Scientist: The target is a cupin domain-containing protein from Solirubrobacterales.

Target sequence: MGRLADAAARGPAVPSGRPATNRRTAMDGYALRRTEELASIHGGAVKLAAAELGVESFGLQVLDFPAGFDGYPEHDHAADGQEEVYAVLGGSAKFTVDGERVPVGPGDLLRVGPRSRRRLDPGPDGVRILAIGCAPSGAYERPEGFRLAAGA

Starting minibinder: MLEELLKRVEEAIDNGADGKEFFEVLVSIYNELAEKGYSKAEIHKIFKKIFKRVYEKFGAELMEELFMEMLGSKDKPLYSFIHNVYFGF

A model of the two together, with the target as the first chain:
């Protein structure tokens, strides 16, 4: 099926269930993706939302950690100055921020400053988190581990 | 100096380094830069440049494989720093 057949015409009606779309026009475009269909790394645990949507100005990933996942090591962002927000979309987790335990569940928003060390332990049913990051004073640059594979 | 560091990483990968050997090369580079007086922020920027170039040369699939194999080193010093340069948001 070509590009919108068709600007003037109509392609056949297709039932919904096709979540990903792009539209490019003479005006600025948009991208829509379903979380479950995002390209991912770490066995599905990190879904590459910024790259799939074409977001260039800040970090945006979906962390979809099953119970017991340990591929998100304790770390800080002192070297790059990045502050981060973790918005819990489902499940539960315990953050440890500078040694302090912070349990989180759906609807919680947690900001962690650049110099604070954070660790994340998913709850018994896992956790889904939208993670957002950028440095206040610097331009964001997508880490290489979060680029999409060529082709595709 | 960046070109020399880049060649060391590229040669290790070309010679079939696994994730542990890859990690050891990166730690060696970090320690040399720290010994020369570079700050963590400066080393972070240098590693970003190295990772951009090796990603361009070797591609996403090989680099993810190396970093996943590097998980065997997750309890060693500098693992979190190095991992976060490549996988920080």
């Amino acid at each position: 099926m070509g590009r919108l057949a068709d600007a003037a015409a109509r392609g056949p009606a297709v039932p919904s269930g096709r979540p990903a779309t792009n539209r490019r026009t003479a005006m600025d475009g948009y991208a829509l993706r379903r979380t479950e269909e995002l390209a991912s790394i770490h066995g599905g645990a990190v879904k590459l939302a910024a790259a799939e949507l074409g977001v260039e100005s800040f970090g945006l990933q979906v962390l979809d950690f099953p119970a017991g996942f340990d591929g998100y090591p304790e770390h800080d962002h002192a070297a790059d100055g990045q502050e981060e927000v973790y918005a819990v979309l489902g499940g539960s987790a315990k953050f440890t921020v500078d040694g302090e335990r912070v349990p989180v569940g759906p609807g919680d928003l947690l900001r962690v400053g650049p110099r604070s060390r954070r660790r994340l332990d998913p709850g018994p049913d896992g956790v889904r988190i939208l993670a957002i990051g950028c440095a206040p004073s610097g331009a964001y640059e997508r880490p290489e581990g979060f680029r999409l594979a060529a082709g595709a | 100096m960046l070109e020399e560091l880049l060649k060391r990483v590229e040669e290790a990968i070309d010679n079939g380094a696994d994730g542990k050997e890859f990690f050891e090369v990166l730690v060696s580079i970090y320690n040399e830069l720290a010994e020369k007086g570079y700050s963590k922020a400066e080393i972070h920027k240098i590693f970003k440049k190295i990772f951009k170039r090796v990603y361009e040369k070797f591609g996403a699939e090989l680099m993810e494989e190396l970093f996943m194999e590097m998980l065997g080193s997750k309890d060693k010093p500098l693992y979190s720093f190095i991992h976060n340069v490549y996988f920080g948001f």

Colleague: Every structure here, and every gain, loss or tie, is computed rather than measured.

Scientist: The first step makes F51H and Y86R in the binder. Both old rings rest on target E144, and Y86 also packs against target G145, sharing a backbone hydrogen bond. What happens?

Colleague: Predicted binding is about the same, so the start remains the running best. H51 still meets E144, while R86 trades the tyrosine's contacts for a hydrogen bond to target H42. Neither original ring seems essential.

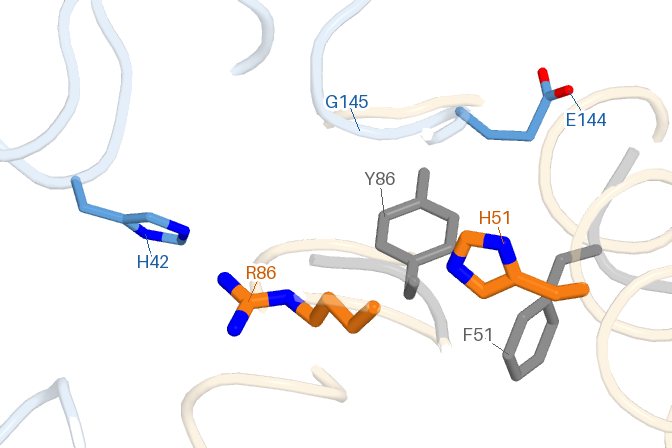
F51H and Y86R beside target H42, E144 and G145, with old side chains gray, new ones orange and target residues blue. In every panel, a dashed line is a polar contact in that particular model; the text follows the consensus of the predictions, so the two can differ.

Scientist: What about K48A? The lysine lies against target E141 and hydrogen-bonds to its backbone.

Colleague: It ranks level and is not kept. Alanine makes no lasting contact, but the binder shifts and its H83 bonds to target H42, which may compensate.

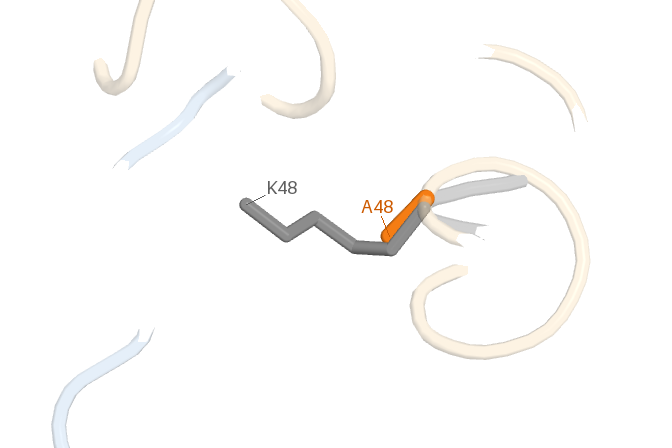
K48A, with the old binder laid onto the new pose and no target residue near enough to draw.

Scientist: Next come N84R and F89L. N84 bonds to the backbone of target D76. F89 sits among target Q61, L63, Y72, E84, A131 and F146, its backbone bonded to target Y140.

Colleague: Predicted binding is far weaker, and both are dropped. No reliable pose emerges, so contacts cannot apportion blame.

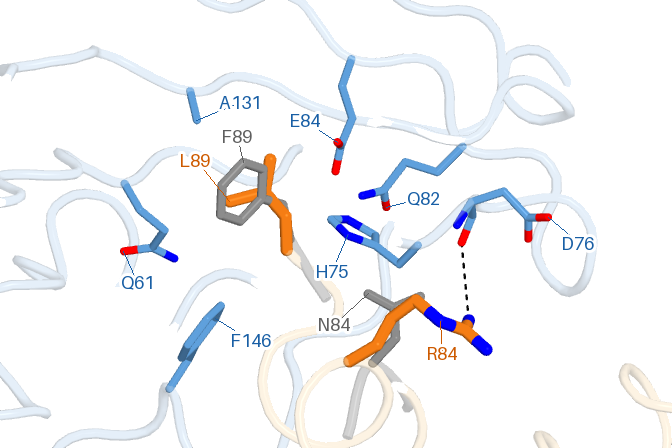
N84R and F89L near target Q61, D76, E84 and A131.

Scientist: And K48Q with S80L? The old residues bond to the backbones of target E141 and E74, respectively.

Colleague: The pair comes out behind in the prediction, with its placement uncertain. Since losing the lysine was tolerated, leucine may be crowding the target loop, though it is not tested alone.

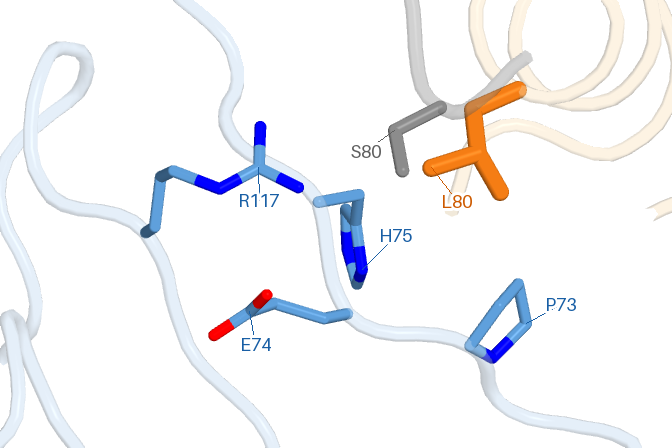
S80L beside target P73, E74, H75 and R117.

Scientist: V85R changes a valine that only grazes target P143. How does it fare?

Colleague: It ranks far worse, without a dependable pose. That faint contact doesn't explain it; perhaps a long, charged side chain disturbs the binder's own packing.

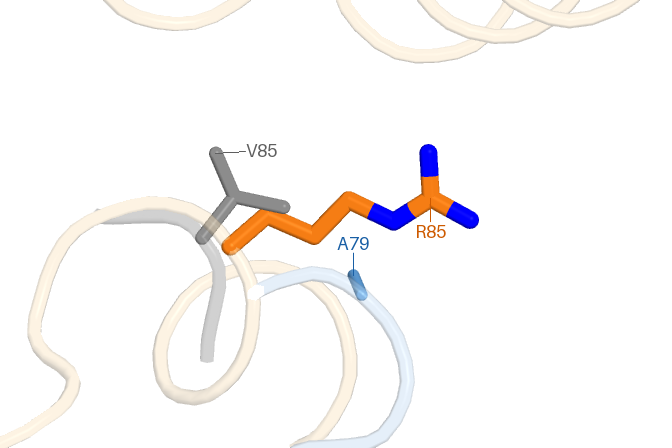
V85R near target A79.

Scientist: Take H44K and F87L. H44 leans on target A79 and D80, while F87 nestles among target I41, H42, G145 and F146.

Colleague: Predicted affinity is lower and the docking unclear, so the start still stands. Leucine may fill the ring's space poorly, but the lysine could also be responsible.

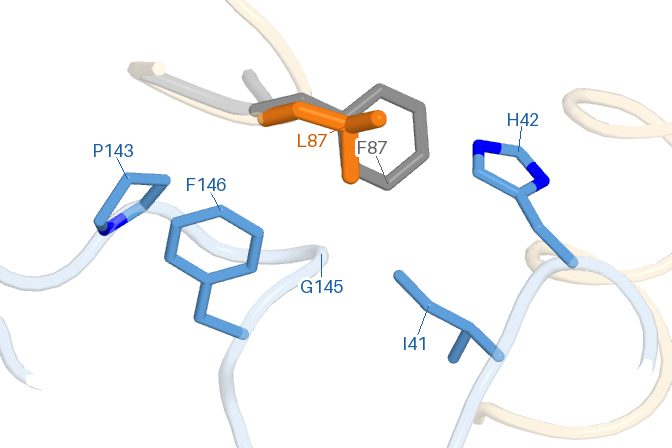
F87L among target I41, H42, G145 and F146.

Scientist: Now Y86F, at the contact with target E144 and G145, accompanies F89L, in the pocket around target Q61 and A131.

Colleague: The prediction is essentially unchanged, and neither is kept. F86 retains the backbone bond to G145. L89 meets target Q61, E84, A131 and I132 and keeps the Y140 bond. The pocket apparently needs no ring, which casts suspicion on N84R in the earlier pairing.

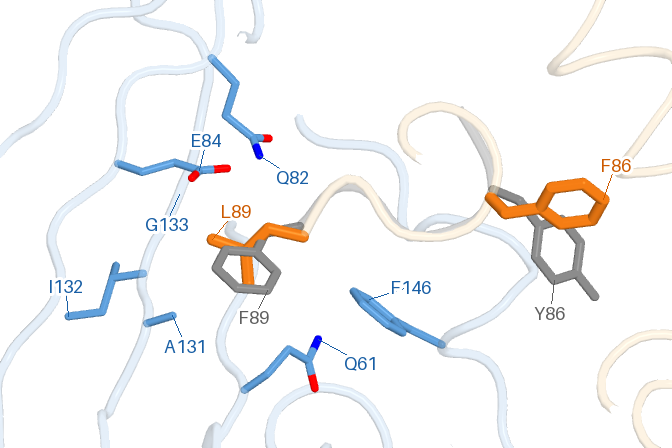
Y86F and F89L with target Q61, E84, A131 and I132.

Scientist: What if F89N replaces that same pocket-filling phenylalanine?

Colleague: Predicted binding is stronger, making this the running best. N89 rests against target G59 and hydrogen-bonds to target Q61 and E84 and the backbones of L60 and A131, while keeping the Y140 bond. An amide both donates and accepts hydrogen bonds, so it probably satisfies polar groups on these strands that a phenyl ring could only cover.

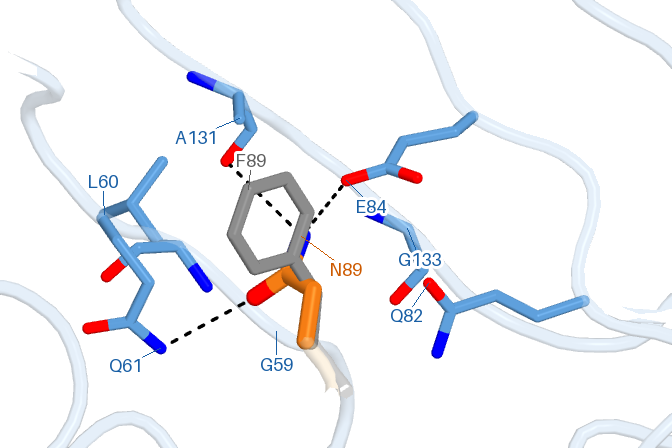
F89N among target G59, L60, Q61, E84 and A131.

Scientist: With N89 carried forward, K48E changes the lysine lying against target E141.

Colleague: That is predicted to diminish binding sharply, and no trustworthy pose remains. Repulsion between the two glutamates is a likely cause.

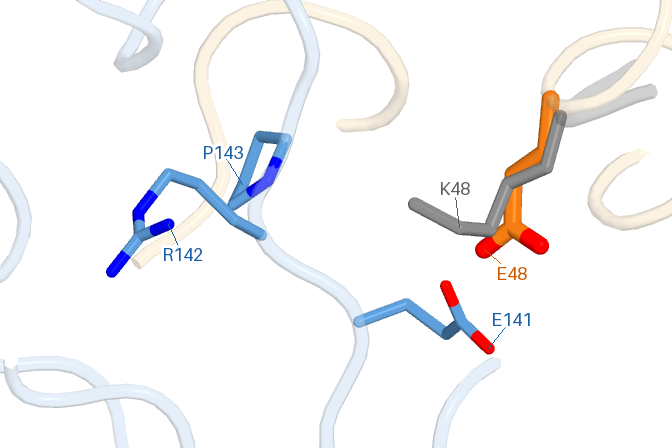
K48E beside target E141, R142 and P143.

Scientist: How about K40M and S80A? K40 just brushes target A79, and S80 now only skims target E74, H75 and R117.

Colleague: They roughly tie with the running best and are set aside. M40 stays peripheral, and A80 settles against target P73. A small residue seems sufficient at 80, even without a hydroxyl.

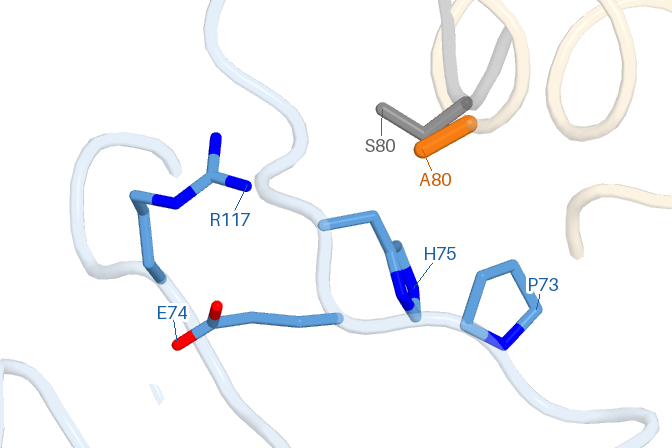
S80A beside target P73, E74, H75 and R117.

Scientist: N89R replaces the asparagine bonded to target L60, Q61, E84 and A131. What follows?

Colleague: Predicted affinity is much lower, with no settled pose. Although arginine could pair with E84, it is probably too long for a pocket that accepts asparagine, leucine and phenylalanine.

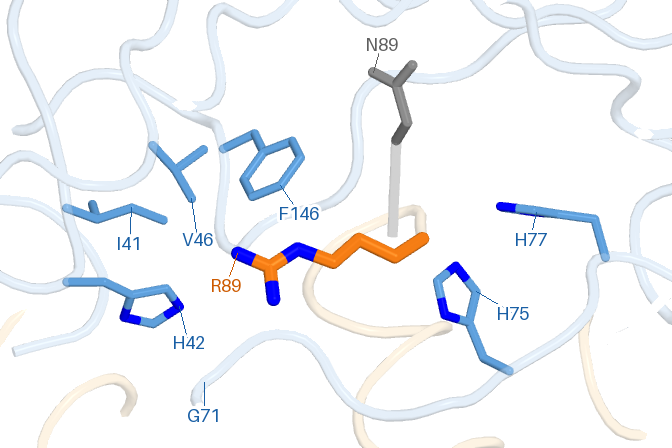
N89R laid onto the earlier design's pose, near target H42, H75, H77 and F146.

Scientist: And F87T alone, where the ring meets target I41, H42, G145 and F146?

Colleague: It falls far behind in the prediction and cannot be placed reliably. Short, branched threonine presumably cannot span that patch, consistent with the earlier pair containing F87L.

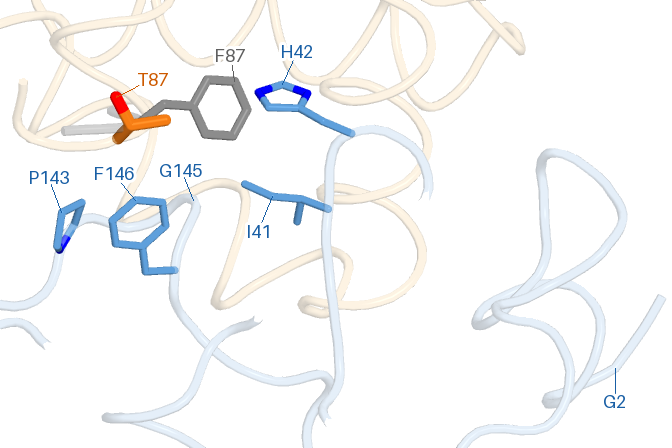
F87T among target I41, H42, G145 and F146.

Scientist: E64Q alters a glutamate that now scarcely reaches target I41.

Colleague: It ranks worse. Q64 only brushes target I41 and R147, so the contacts offer little explanation. The negative charge may help at longer range.

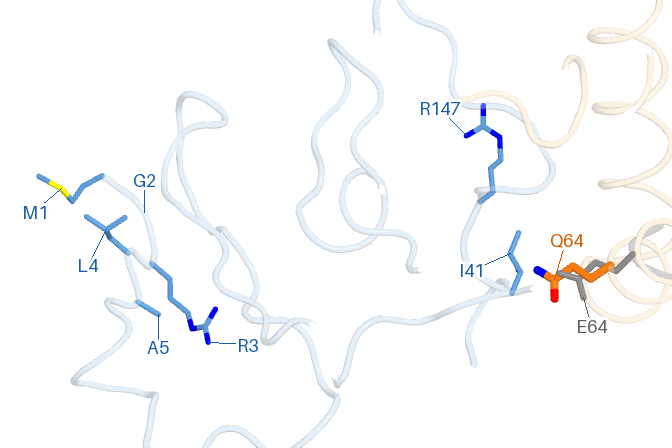
E64Q near target R3, I41 and R147.

Scientist: This step combines K48D, against target E141, with Y86H, against target E144 and G145.

Colleague: Predicted binding is weaker. D48 puts a negative charge near E141, echoing K48E. H86 still touches G145 but loses the backbone bond, so either replacement may contribute.

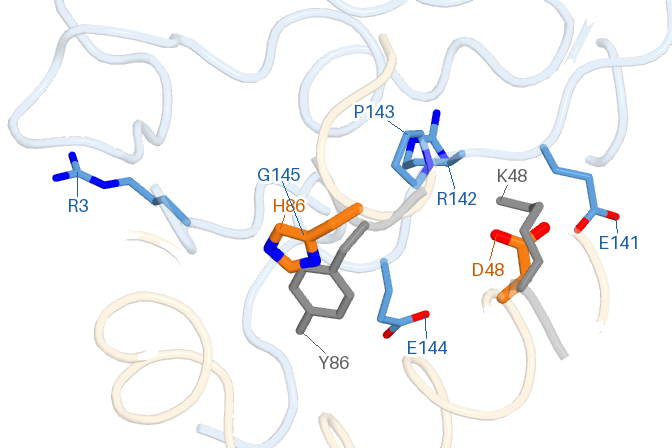
K48D and Y86H along target E141 through G145.

Scientist: What of E64L and F81I? E64 lightly touches target I41, and F81 rests on target A79.

Colleague: The design ranks far worse and has no convincing pose. Losing the charge at 64 may hurt again, and branched isoleucine may fit poorly at 81; the effects cannot be separated.

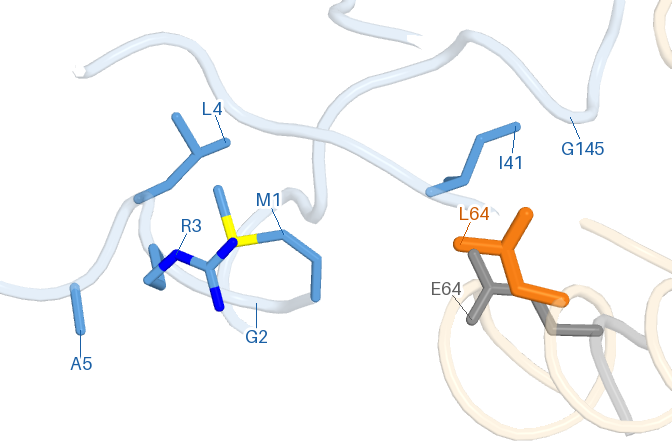
E64L near target R3, I41 and G145.

Scientist: M68Y swaps a methionine that lies on target H42.

Colleague: Predicted affinity holds about steady, so the running best still carries only F89N. Y68 leaves H42 and grazes target R10, while binder A41 picks up target A79. The methionine's contact looks dispensable.

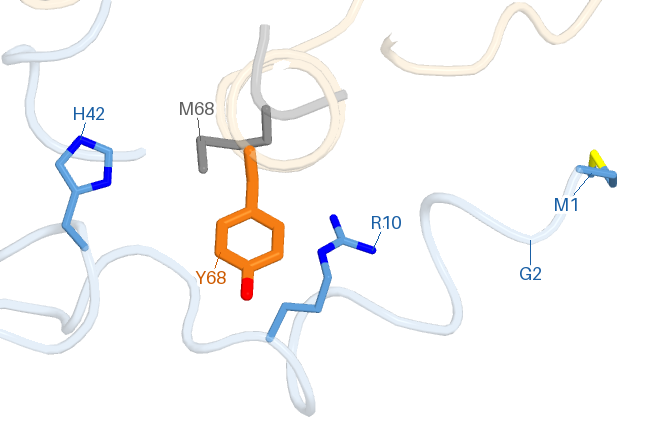
M68Y near target R10 and H42.

Scientist: Now K48R and Y86N. The lysine touches target E141; the tyrosine touches target E144 and G145, with the backbone bond to G145.

Colleague: Together they are predicted to boost binding, and both join the running best. R48 bonds to the backbones of target E141 and R142 and packs against E141 and P143. N86 keeps its backbone bond and adds a side-chain bond to G145's backbone. Gripping this loop from two places plausibly helps, though neither replacement is isolated.

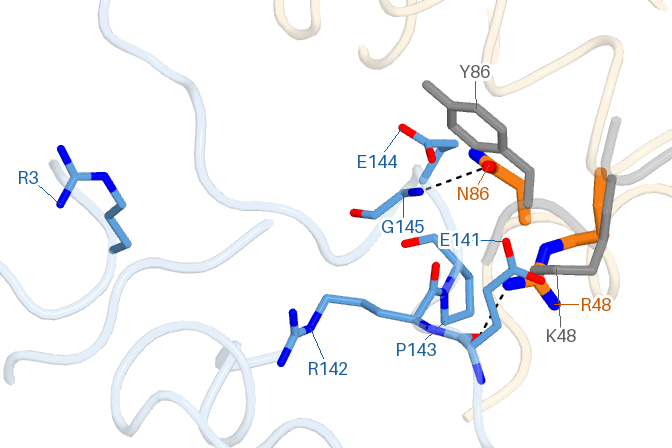
K48R and Y86N along target E141 through G145.

Scientist: And H83W with F87Y? H83 sits on target P73, and F87 on target I41, H42, G145 and F146.

Colleague: The pair comes out ahead in the prediction and is kept. W83 spreads across target Y72, P73 and H75, while Y87 preserves the phenylalanine's contacts. Binder N84 also gains a hydrogen bond to target D80. Tryptophan's broader ring may improve packing, but the credit belongs to the pair.

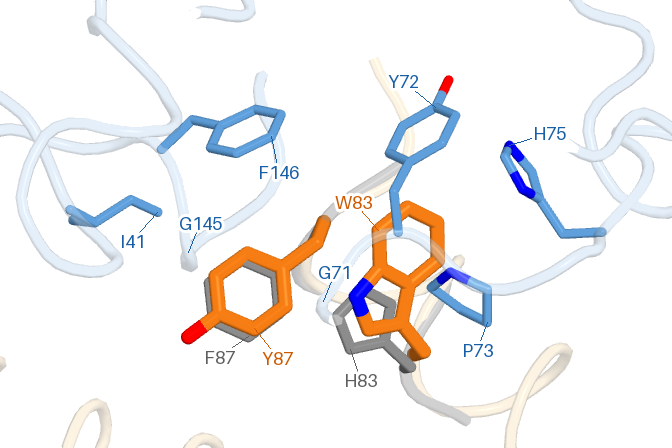
H83W and F87Y with target I41, Y72, P73, H75 and F146.

Scientist: Which design is best overall?

Colleague: The one carrying K48R, H83W, Y86N, F87Y and F89N. It ranks far better than the start, and its interface is predicted with confidence.

Final sequence: MLEELLKRVEEAIDNGADGKEFFEVLVSIYNELAEKGYSKAEIHKIFRKIFKRVYEKFGAELMEELFMEMLGSKDKPLYSFIWNVNYGN

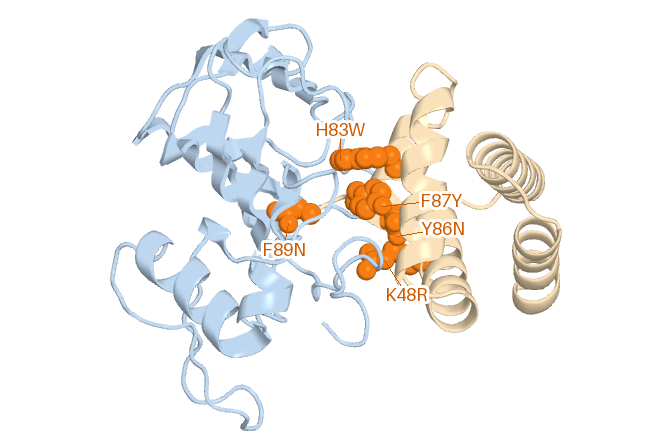
The whole final complex, with the target pale blue, the binder pale orange and side chains that differ from the start as orange spheres.

Scientist: So what does this target want from a binder?

Colleague: The predictions favor a compact amide at binder position 89, hydrogen-bonding into the target's strands around Q61, E84 and A131. That is the only gain traced to a single replacement. On the preceding helix, they favor an aromatic ring at 87 against target I41, H42 and F146, and a broad ring at 83 over target Y72, P73 and H75. Arginine at 48 and asparagine at 86 together suit the backbone of the target loop from E141 to G145.

They disfavor negative charge at binder position 48, threonine at 87, and arginine at 85, 89 and probably 84. They also favor keeping the binder's glutamate at 64 and, more tentatively, a small side chain at 80.